# Reshaping a nanobody against a winged helix-turn-helix regulator

A glutamate on one of the target's helices sits amid the nanobody's loops, offering its carboxylate for hydrogen bonds and its carbon stem for packing. The target is a winged helix-turn-helix transcriptional regulator from Bacteroidota, or possibly one domain of it.

Target sequence: MAITYEKKLPTVLNNGLGKFFEVISGKWKAFLLFHIHTGVKRPGQLQRIIPEADRRVLDQQLNELLIHGLLHKKIVEQKPLHVEYELTTIGESILPVLCKMNDWGDFYKEENERRSHNEK

Starting nanobody: QVQLVESGGGLVQPGGSLRLSCVASGFTSSSISGNWFRQAPGKEREFVAGVIRGDGYTYYADSVKGRFTVSRDDAKNTVYLQMNSLKPEDTGVYYCKRLDRETDEYLWGQGTQVTVSS

Computed backbone of the complex, before any changes:
Amino acid sequence: MAITYEKKLPTVLNNGLGKFFEVISGKWKAFLLFHIHTGVKRPGQLQRIIPEADRRVLDQQLNELLIHGLLHKKIVEQKPLHVEYELTTIGESILPVLCKMNDWGDFYKEENERRSHNEK
Amino acid sequence: QVQLVESGGGLVQPGGSLRLSCVASGFTSSSISGNWFRQAPGKEREFVAGVIRGDGYTYYADSVKGRFTVSRDDAKNTVYLQMNSLKPEDTGVYYCKRLDRETDEYLWGQGTQVTVSS
């Protein structure tokens, strides 16, 4: 079946973009996923890498990632509490998308710097 | 049944090079990412380098940027780590890590020793 779409927001997106933002929306979620992927798996370690984040906000966003199935959580020890996170298959599947977003962000930053130097 | 086997470690002088390989067998699908970690005696295992399939996006720990290069050959189900300009602080056991998509559990290889000493 071949269908050509011509709409203000193409139906081919079909809530895909909406679902994506539902899952990844949050100031720190992308950073949490990538850092956990590179081995920063404990909440305290994550807080140290993102010192500007409120710990309760980080914990909330970690929990949202768990609920959406991007992370799983392992309780290593109860006293003192030692929790570690790891990405699931679904969590790893978003990594290529995050890499592309990072590349665009780098481009955007460089473009803003170029415009700043040209404006005197 | 599924396993990861690292190879290519050894003793090398400072400034030297080594190439590590991580061969995966028994997996039914390719990995999304391939990652190298290392562990020095008395220290926690630390991230070294990784590669994500597709566009070949690579990323590195700050301590190895410009010296190490990670790559993958999906036909051989192998991830490589080229280590150049080796320093004594690079000494440790190098592990590859991969997610088993069937079980959602991470597997580690047994590790390969890299020793940088004059």

All structures and effects on binding here come from a prediction model, so they are plausible guesses rather than measurements. Numbering runs sequentially along each chain and follows no antibody scheme.

The glutamate is Glu92. Each candidate is made from the incumbent, the best design so far. Replaced residues always belong to the binder, and the partners they touch belong to the target.

## I32F/I52Y/Y57T

In CDR1, Ile32 rests against target Glu92 and Ser93. In CDR2, Ile52 covers Leu95 and Pro96, while Tyr57 lies on Cys99 and Asp103 and hydrogen-bonds to Asn102. What happens when both isoleucines become aromatic and the tyrosine shrinks?

Result: The combination is predicted to be harmless, but the incumbent stays. Phe32 finds no lasting partner, Tyr52 adds a hydrogen bond to target His37, and Thr57 touches Pro96 and Cys99 while bonding to Lys100. Binder Tyr59 trades His37 and Thr38 for Cys99. Gains and losses may cancel.

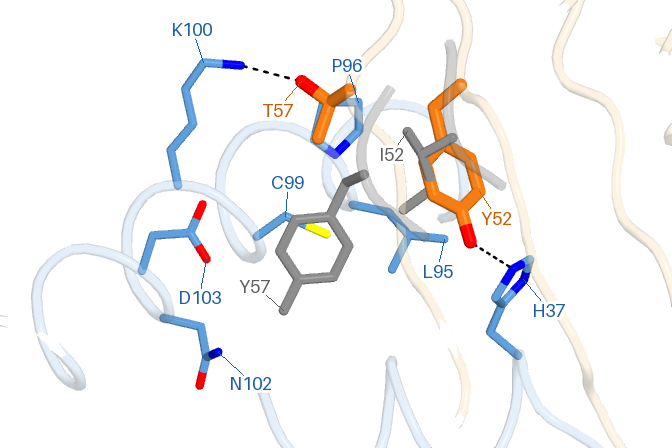
I52Y and Y57T near target His37, Pro96, Cys99 and Lys100, with old side chains gray, new ones orange and target residues blue. Only one of the repeated predictions is pictured each time, with dashes for its possible hydrogen bonds; a bond that most other predictions lack is treated as absent in the text.

## Y106I

Tyr106 in CDR3 lies against target Glu86, Leu87 and Glu92, hydrogen-bonding to Glu92 and the Leu87 backbone. Can isoleucine stand in?

Result: This candidate is a much poorer predicted binder, and the model cannot place it reliably. Isoleucine lacks both the flat ring and the hydroxyl, which probably suit this polar surface.

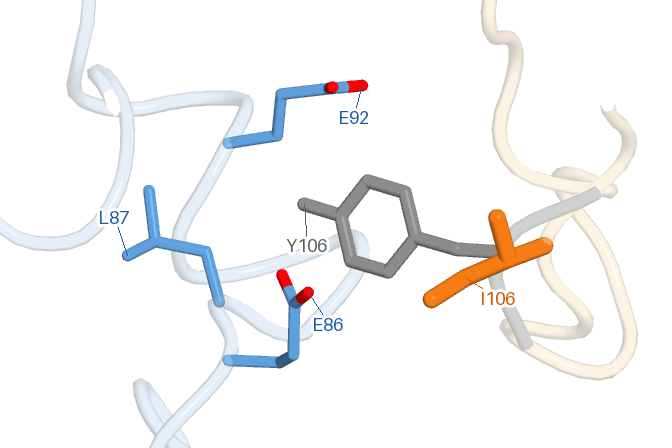
Y106I beside target Glu86, Leu87 and Glu92.

## S33G/D104G

Ser33 in CDR1 hydrogen-bonds to target Glu92. Asp104 in CDR3 touches Thr88 and bonds to the side chain and backbone of Thr89. What follows from removing both side chains?

Result: The pair is predicted to be very harmful, leaving the complex uncertain. Lost hydrogen bonds or added loop flexibility could be responsible, at either position.

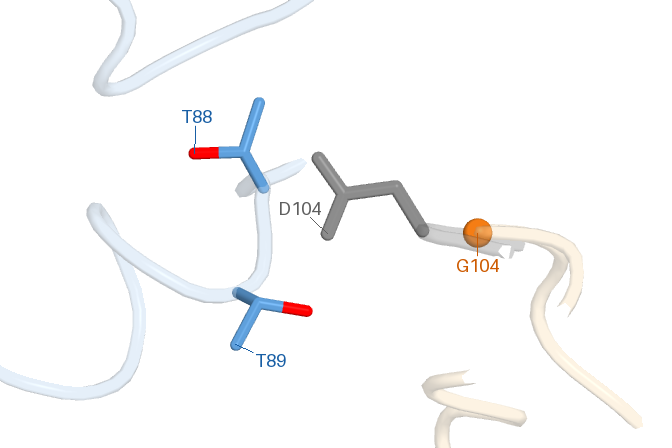
D104G beside target Thr88 and Thr89.

## Y57V/R101K/D104V

Tyr57 meets target Cys99, Asp103 and Asn102, while Arg101 in CDR3 leans on Thr89 and Asp104 hydrogen-bonds to it. How do valine, lysine and valine fare in their places?

Result: Together they make a far poorer predicted binder, with no dependable docking. Valine cannot accept Asp104's hydrogen bonds, a plausible cause that this candidate does not isolate.

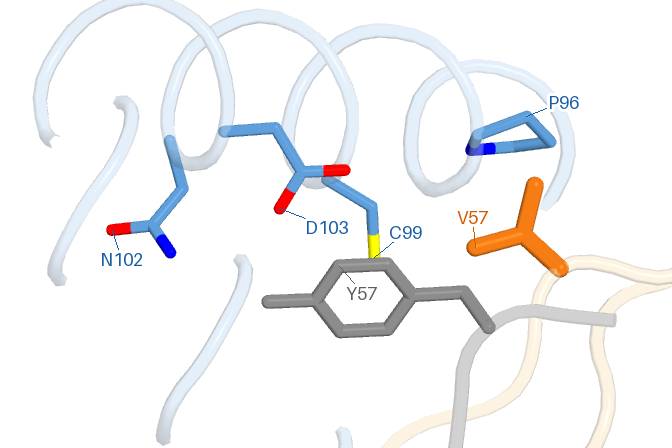
Y57V near target Pro96, Cys99, Asn102 and Asp103.

## Y59L

Tyr59 in CDR2 contacts target Phe34, His37 and Thr38, with a hydrogen bond to His37. What does a smaller, nonpolar leucine do here?

Result: The candidate is a better predicted binder and becomes the incumbent. Leu59 keeps only the packing against Phe34. That hydrophobic pairing is reasonable, but the contacts do not explain the gain.

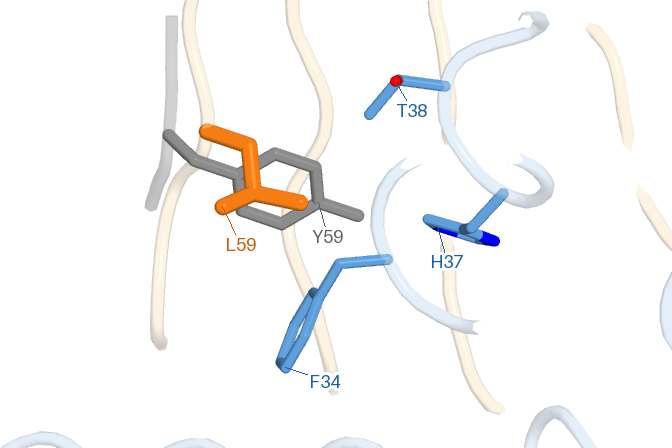
Y59L beside target Phe34, His37 and Thr38.

## S33D/D104T

Ser33 bonds to target Glu92, and Asp104 to Thr89. Can other polar side chains fill these roles?

Result: These replacements are predicted to be strongly harmful, and no trustworthy complex emerges. Asp33 would put negative charge beside Glu92, and neutral Thr104 may be a weaker partner for Thr89. Either could account for the drop.

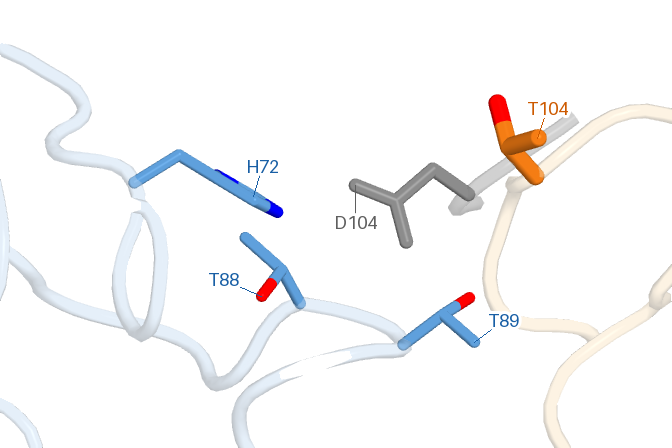
D104T, with the variant laid onto the earlier design's pose, near target His72, Thr88 and Thr89.

## S33L/R53G/D55S

Besides Ser33's bond to target Glu92, this candidate alters CDR2, where Arg53 grazes Pro96 and Asp55 forms a salt bridge with Lys100. How does the interface respond?

Result: A much poorer predicted binder emerges, its placement unresolved. Leucine cannot donate a side-chain hydrogen bond and serine has no charge to pair with lysine, so several losses may contribute.

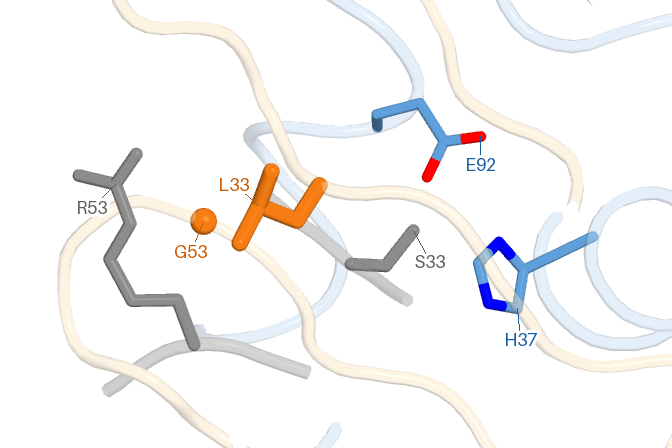
S33L and R53G, shown with target His37 and Glu92.

## Y57N/L99V/Y106P

Tyr57 now lies along target Cys99, Lys100 and Asp103, bonding to the last. Leu99 in CDR3 sits against Thr89 and Glu92, and Tyr106 bonds to Leu87 and Glu92. What if all three get smaller?

Result: The set is predicted to be very harmful, with no reliable binding arrangement. Losing Tyr106 may suffice, given Y106I, and proline could also distort the loop.

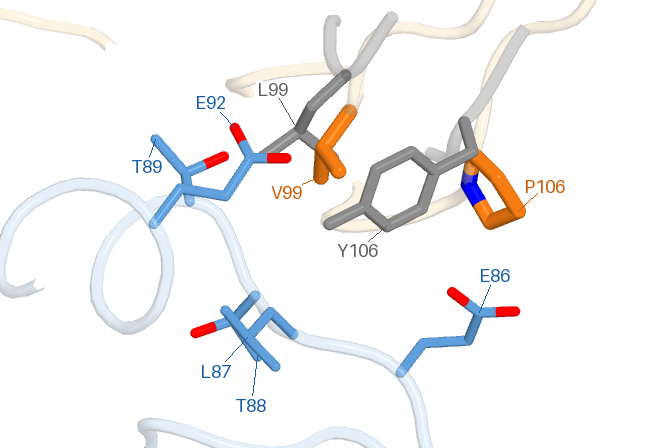
L99V and Y106P near target Glu86, Leu87, Thr89 and Glu92.

## S33A/Y106R

Ser33 and Tyr106 both hydrogen-bond to target Glu92, and Tyr106 also lies against Glu86 and Leu87. How do alanine and a positively charged arginine compare?

Result: This is a far poorer predicted binder that the model cannot dock with confidence. Arginine complements glutamate in charge, but that seems insufficient when the ring and both hydroxyls disappear.

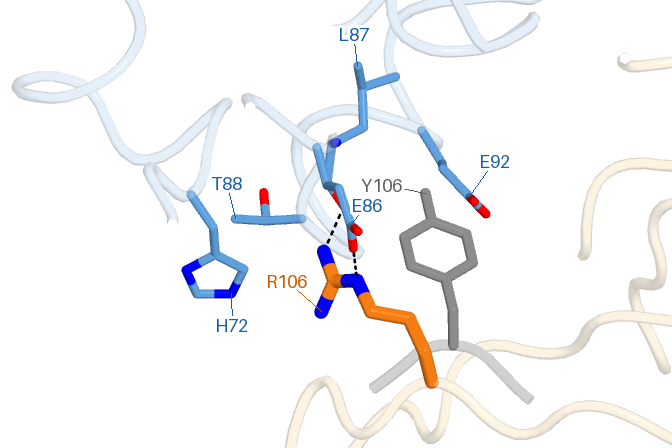
Y106R near target Glu86, Leu87 and Glu92.

## L99W

Binder Leu99 nestles against target Thr89 and the stem of Glu92. What does tryptophan's larger surface bring?

Result: On its own, the replacement is predicted to be severely harmful, and the binding position becomes uncertain. The indole is probably too bulky for the space leucine fills.

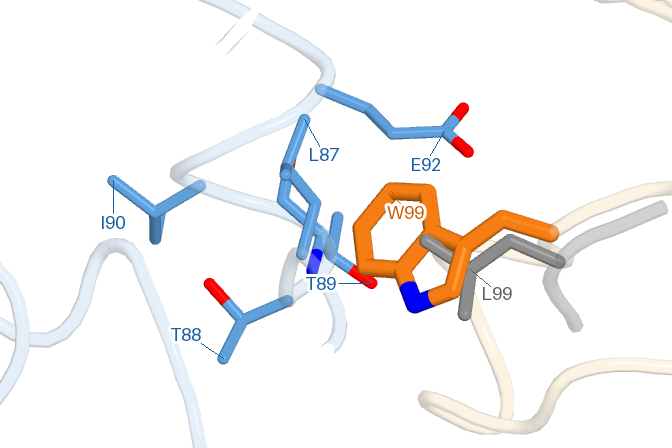
L99W, with the variant laid onto the earlier design's pose, near target Thr88, Thr89 and Glu92.

## D55I

Asp55 pairs with target Lys100, near the hydrophobic Pro96 and Cys99. Would a nonpolar side chain suit this spot?

Result: Isoleucine makes a much poorer predicted binder, with no convincing complex. Losing the salt bridge is the likely reason, although a β-branched residue might also strain the CDR2 turn.

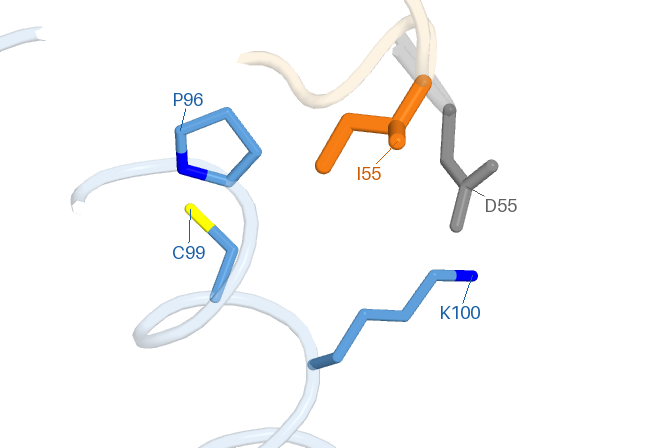
D55I near target Pro96, Cys99 and Lys100.

## S29R/S33T

In CDR1, Ser29 has no stable target partner, while Ser33 bonds to Glu92. What do arginine and threonine change?

Result: The pair is predicted to be helpful and becomes the incumbent. Thr33 retains the hydrogen bond and adds packing against target His37 and Glu92, though binder Phe37 loses touch with Thr38. Keeping the hydroxyl while adding a methyl may explain the gain, but Arg29, still without a partner, could contribute indirectly.

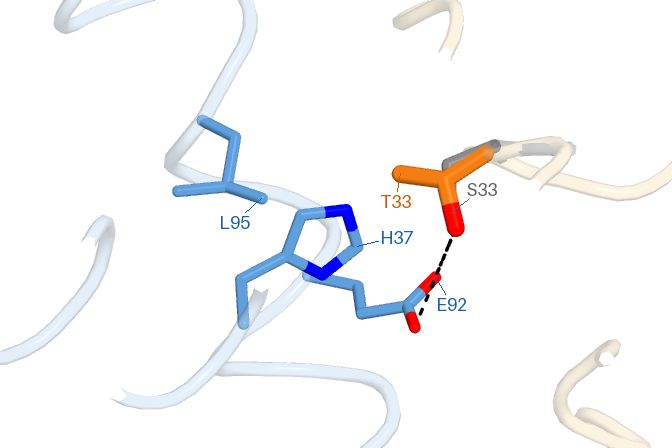
S33T beside target His37, Glu92 and Leu95.

## L59Y

Leu59 now only brushes target Phe34, His37 and Thr38. What does restoring tyrosine do?

Result: The reversal is predicted to be harmless, with no clear gain, so leucine stays. Tyr59 regains the His37 hydrogen bond and packs against His37 and Thr38. Leucine's earlier advantage apparently depends on its surroundings, and more contacts need not mean a better design.

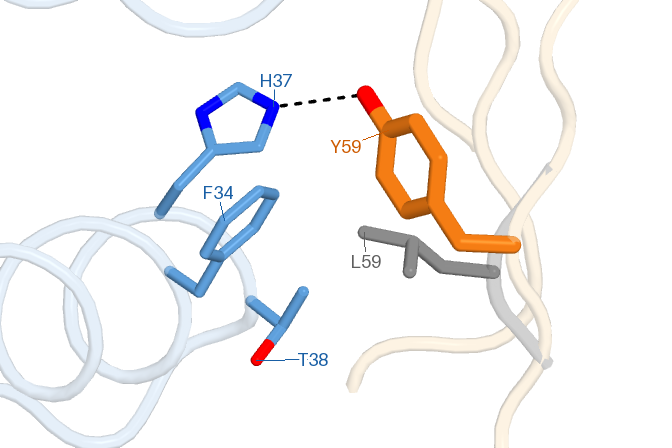
L59Y beside target Phe34, His37 and Thr38.

## D100N

Asp100 in CDR3 makes only glancing contact with target Thr89. What is the effect of removing its charge?

Result: The candidate is an equally good predicted binder, and the incumbent stands. Asn100 remains peripheral, while binder Leu59 settles against target Phe34. The charge probably matters little this far out.

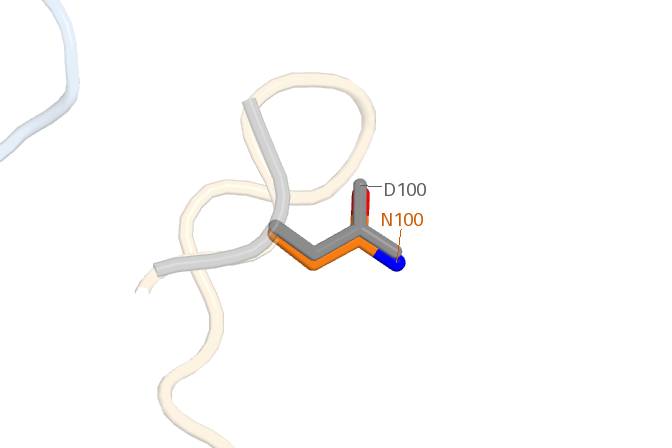
D100N, with no target residue close enough to be drawn.

## I52A/D104G/Y106T

Ile52 covers target Leu95 and Pro96, Asp104 bonds to Thr89, and Tyr106 bonds to Leu87 and Glu92. How does trimming all three play out?

Result: The trimming is predicted to be very harmful, and no credible docking remains. It removes hydrophobic cover and polar anchors together. Threonine has a hydroxyl, but probably lacks the reach of Tyr106.

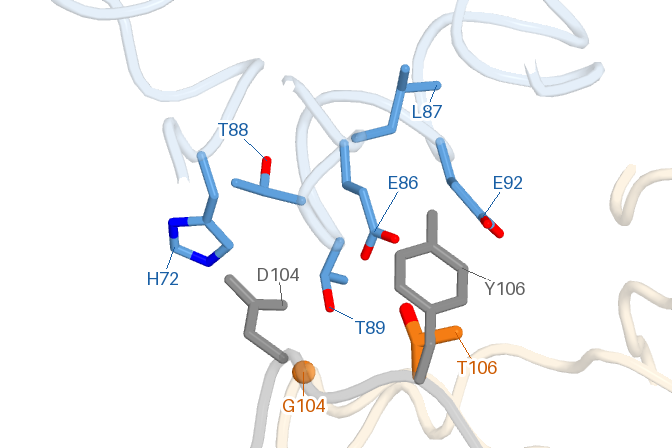
Y106T and D104G, with the variant laid onto the earlier design's pose, near target Glu86, Leu87, Thr89 and Glu92.

## S30P/R53L/L59Y

Ser30 in CDR1 has no persistent target contact, Arg53 skims Pro96, and Leu59 lightly meets Phe34, His37 and Thr38. What do proline, leucine and tyrosine do together?

Result: They give a better predicted binder, which becomes the incumbent. Tyr59 again bonds to target His37 and packs against His37 and Thr38, while Pro30 and Leu53 make no lasting contact. Binder Tyr57 leaves Lys100, and binder Lys97 loses its salt bridge to Glu86. Since L59Y alone is neutral, the other replacements probably contribute, perhaps by shaping the loops, though the contacts do not show how.

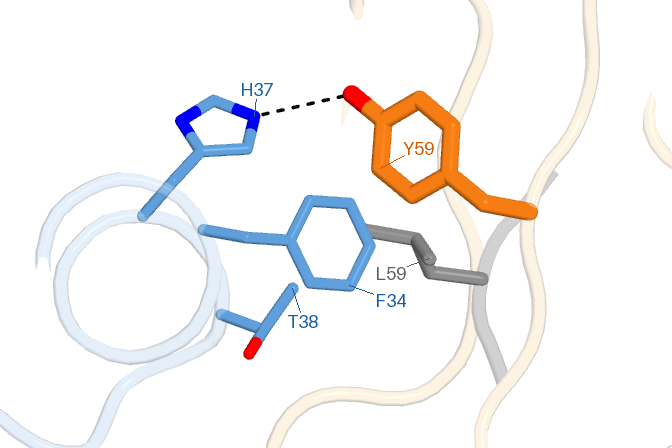
L59Y near target Phe34, His37 and Thr38.

## Y59F/Y106F

Tyr59 hydrogen-bonds to target His37, and Tyr106 to Glu92 and the Leu87 backbone. What happens when the rings stay and the hydroxyls go?

Result: The candidate is a far poorer predicted binder. Phe59 touches only His37 and Phe106 only Glu86, although binder Lys97 recovers its salt bridge. Because position 59 tolerates leucine, the Tyr106 hydroxyl is the likelier loss to matter, but neither replacement is tested alone.

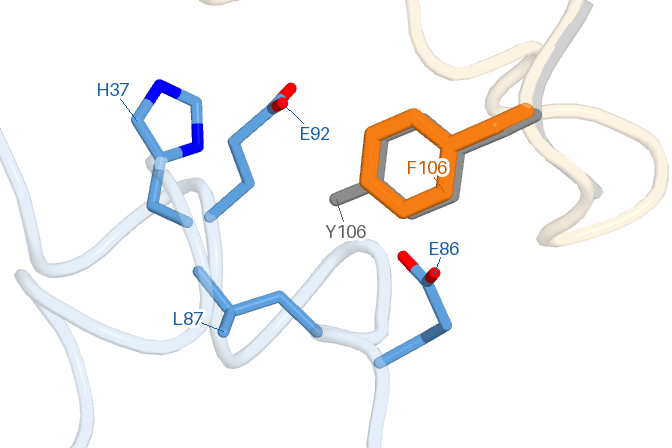
Y106F with target His37, Glu86, Leu87 and Glu92.

## What this target wants

The best design overall carries S29R/S30P/S33T/R53L, with position 59 back at tyrosine. It is a far better predicted binder than the start, and its interface is modelled with confidence.

Final nanobody: QVQLVESGGGLVQPGGSLRLSCVASGFTRPSITGNWFRQAPGKEREFVAGVILGDGYTYYADSVKGRFTVSRDDAKNTVYLQMNSLKPEDTGVYYCKRLDRETDEYLWGQGTQVTVSS

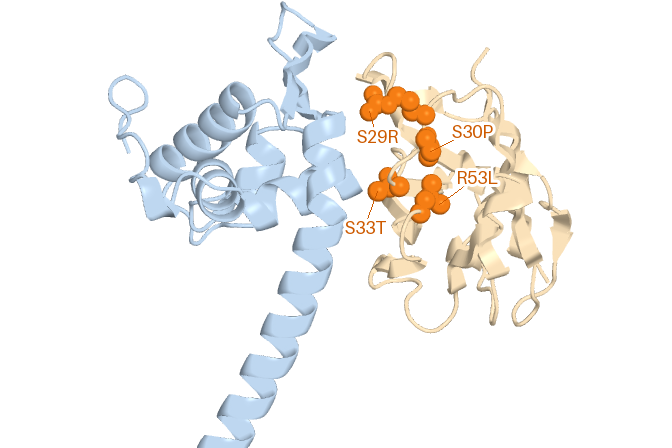
The whole final complex, with the target pale blue, the binder pale orange and side chains that differ from the start as orange spheres.

The predictions favor surrounding target Glu92 with hydroxyls and compact packing: tyrosine at binder position 106, threonine at 33 and leucine at 99. They also favor aspartate at 55 to pair with target Lys100. Aspartate at 104, bonding to Thr89, looks worth keeping, though it is only ever replaced alongside other residues.

Elsewhere there is more freedom. Binder position 52 covers target Leu95 and Pro96 with isoleucine or tyrosine, position 59 accepts leucine or tyrosine near His37, and positions 32, 57 and 100 tolerate some change. Framework residues complete the modelled interface, with Glu44 pairing with target Arg42 and Phe47 resting on Thr38.

The predictions argue against replacing Tyr106, placing a bulky ring at 99 or making 55 hydrophobic. Less certainly, they also discourage stripping the hydroxyl from 33 or the carboxylate from 104.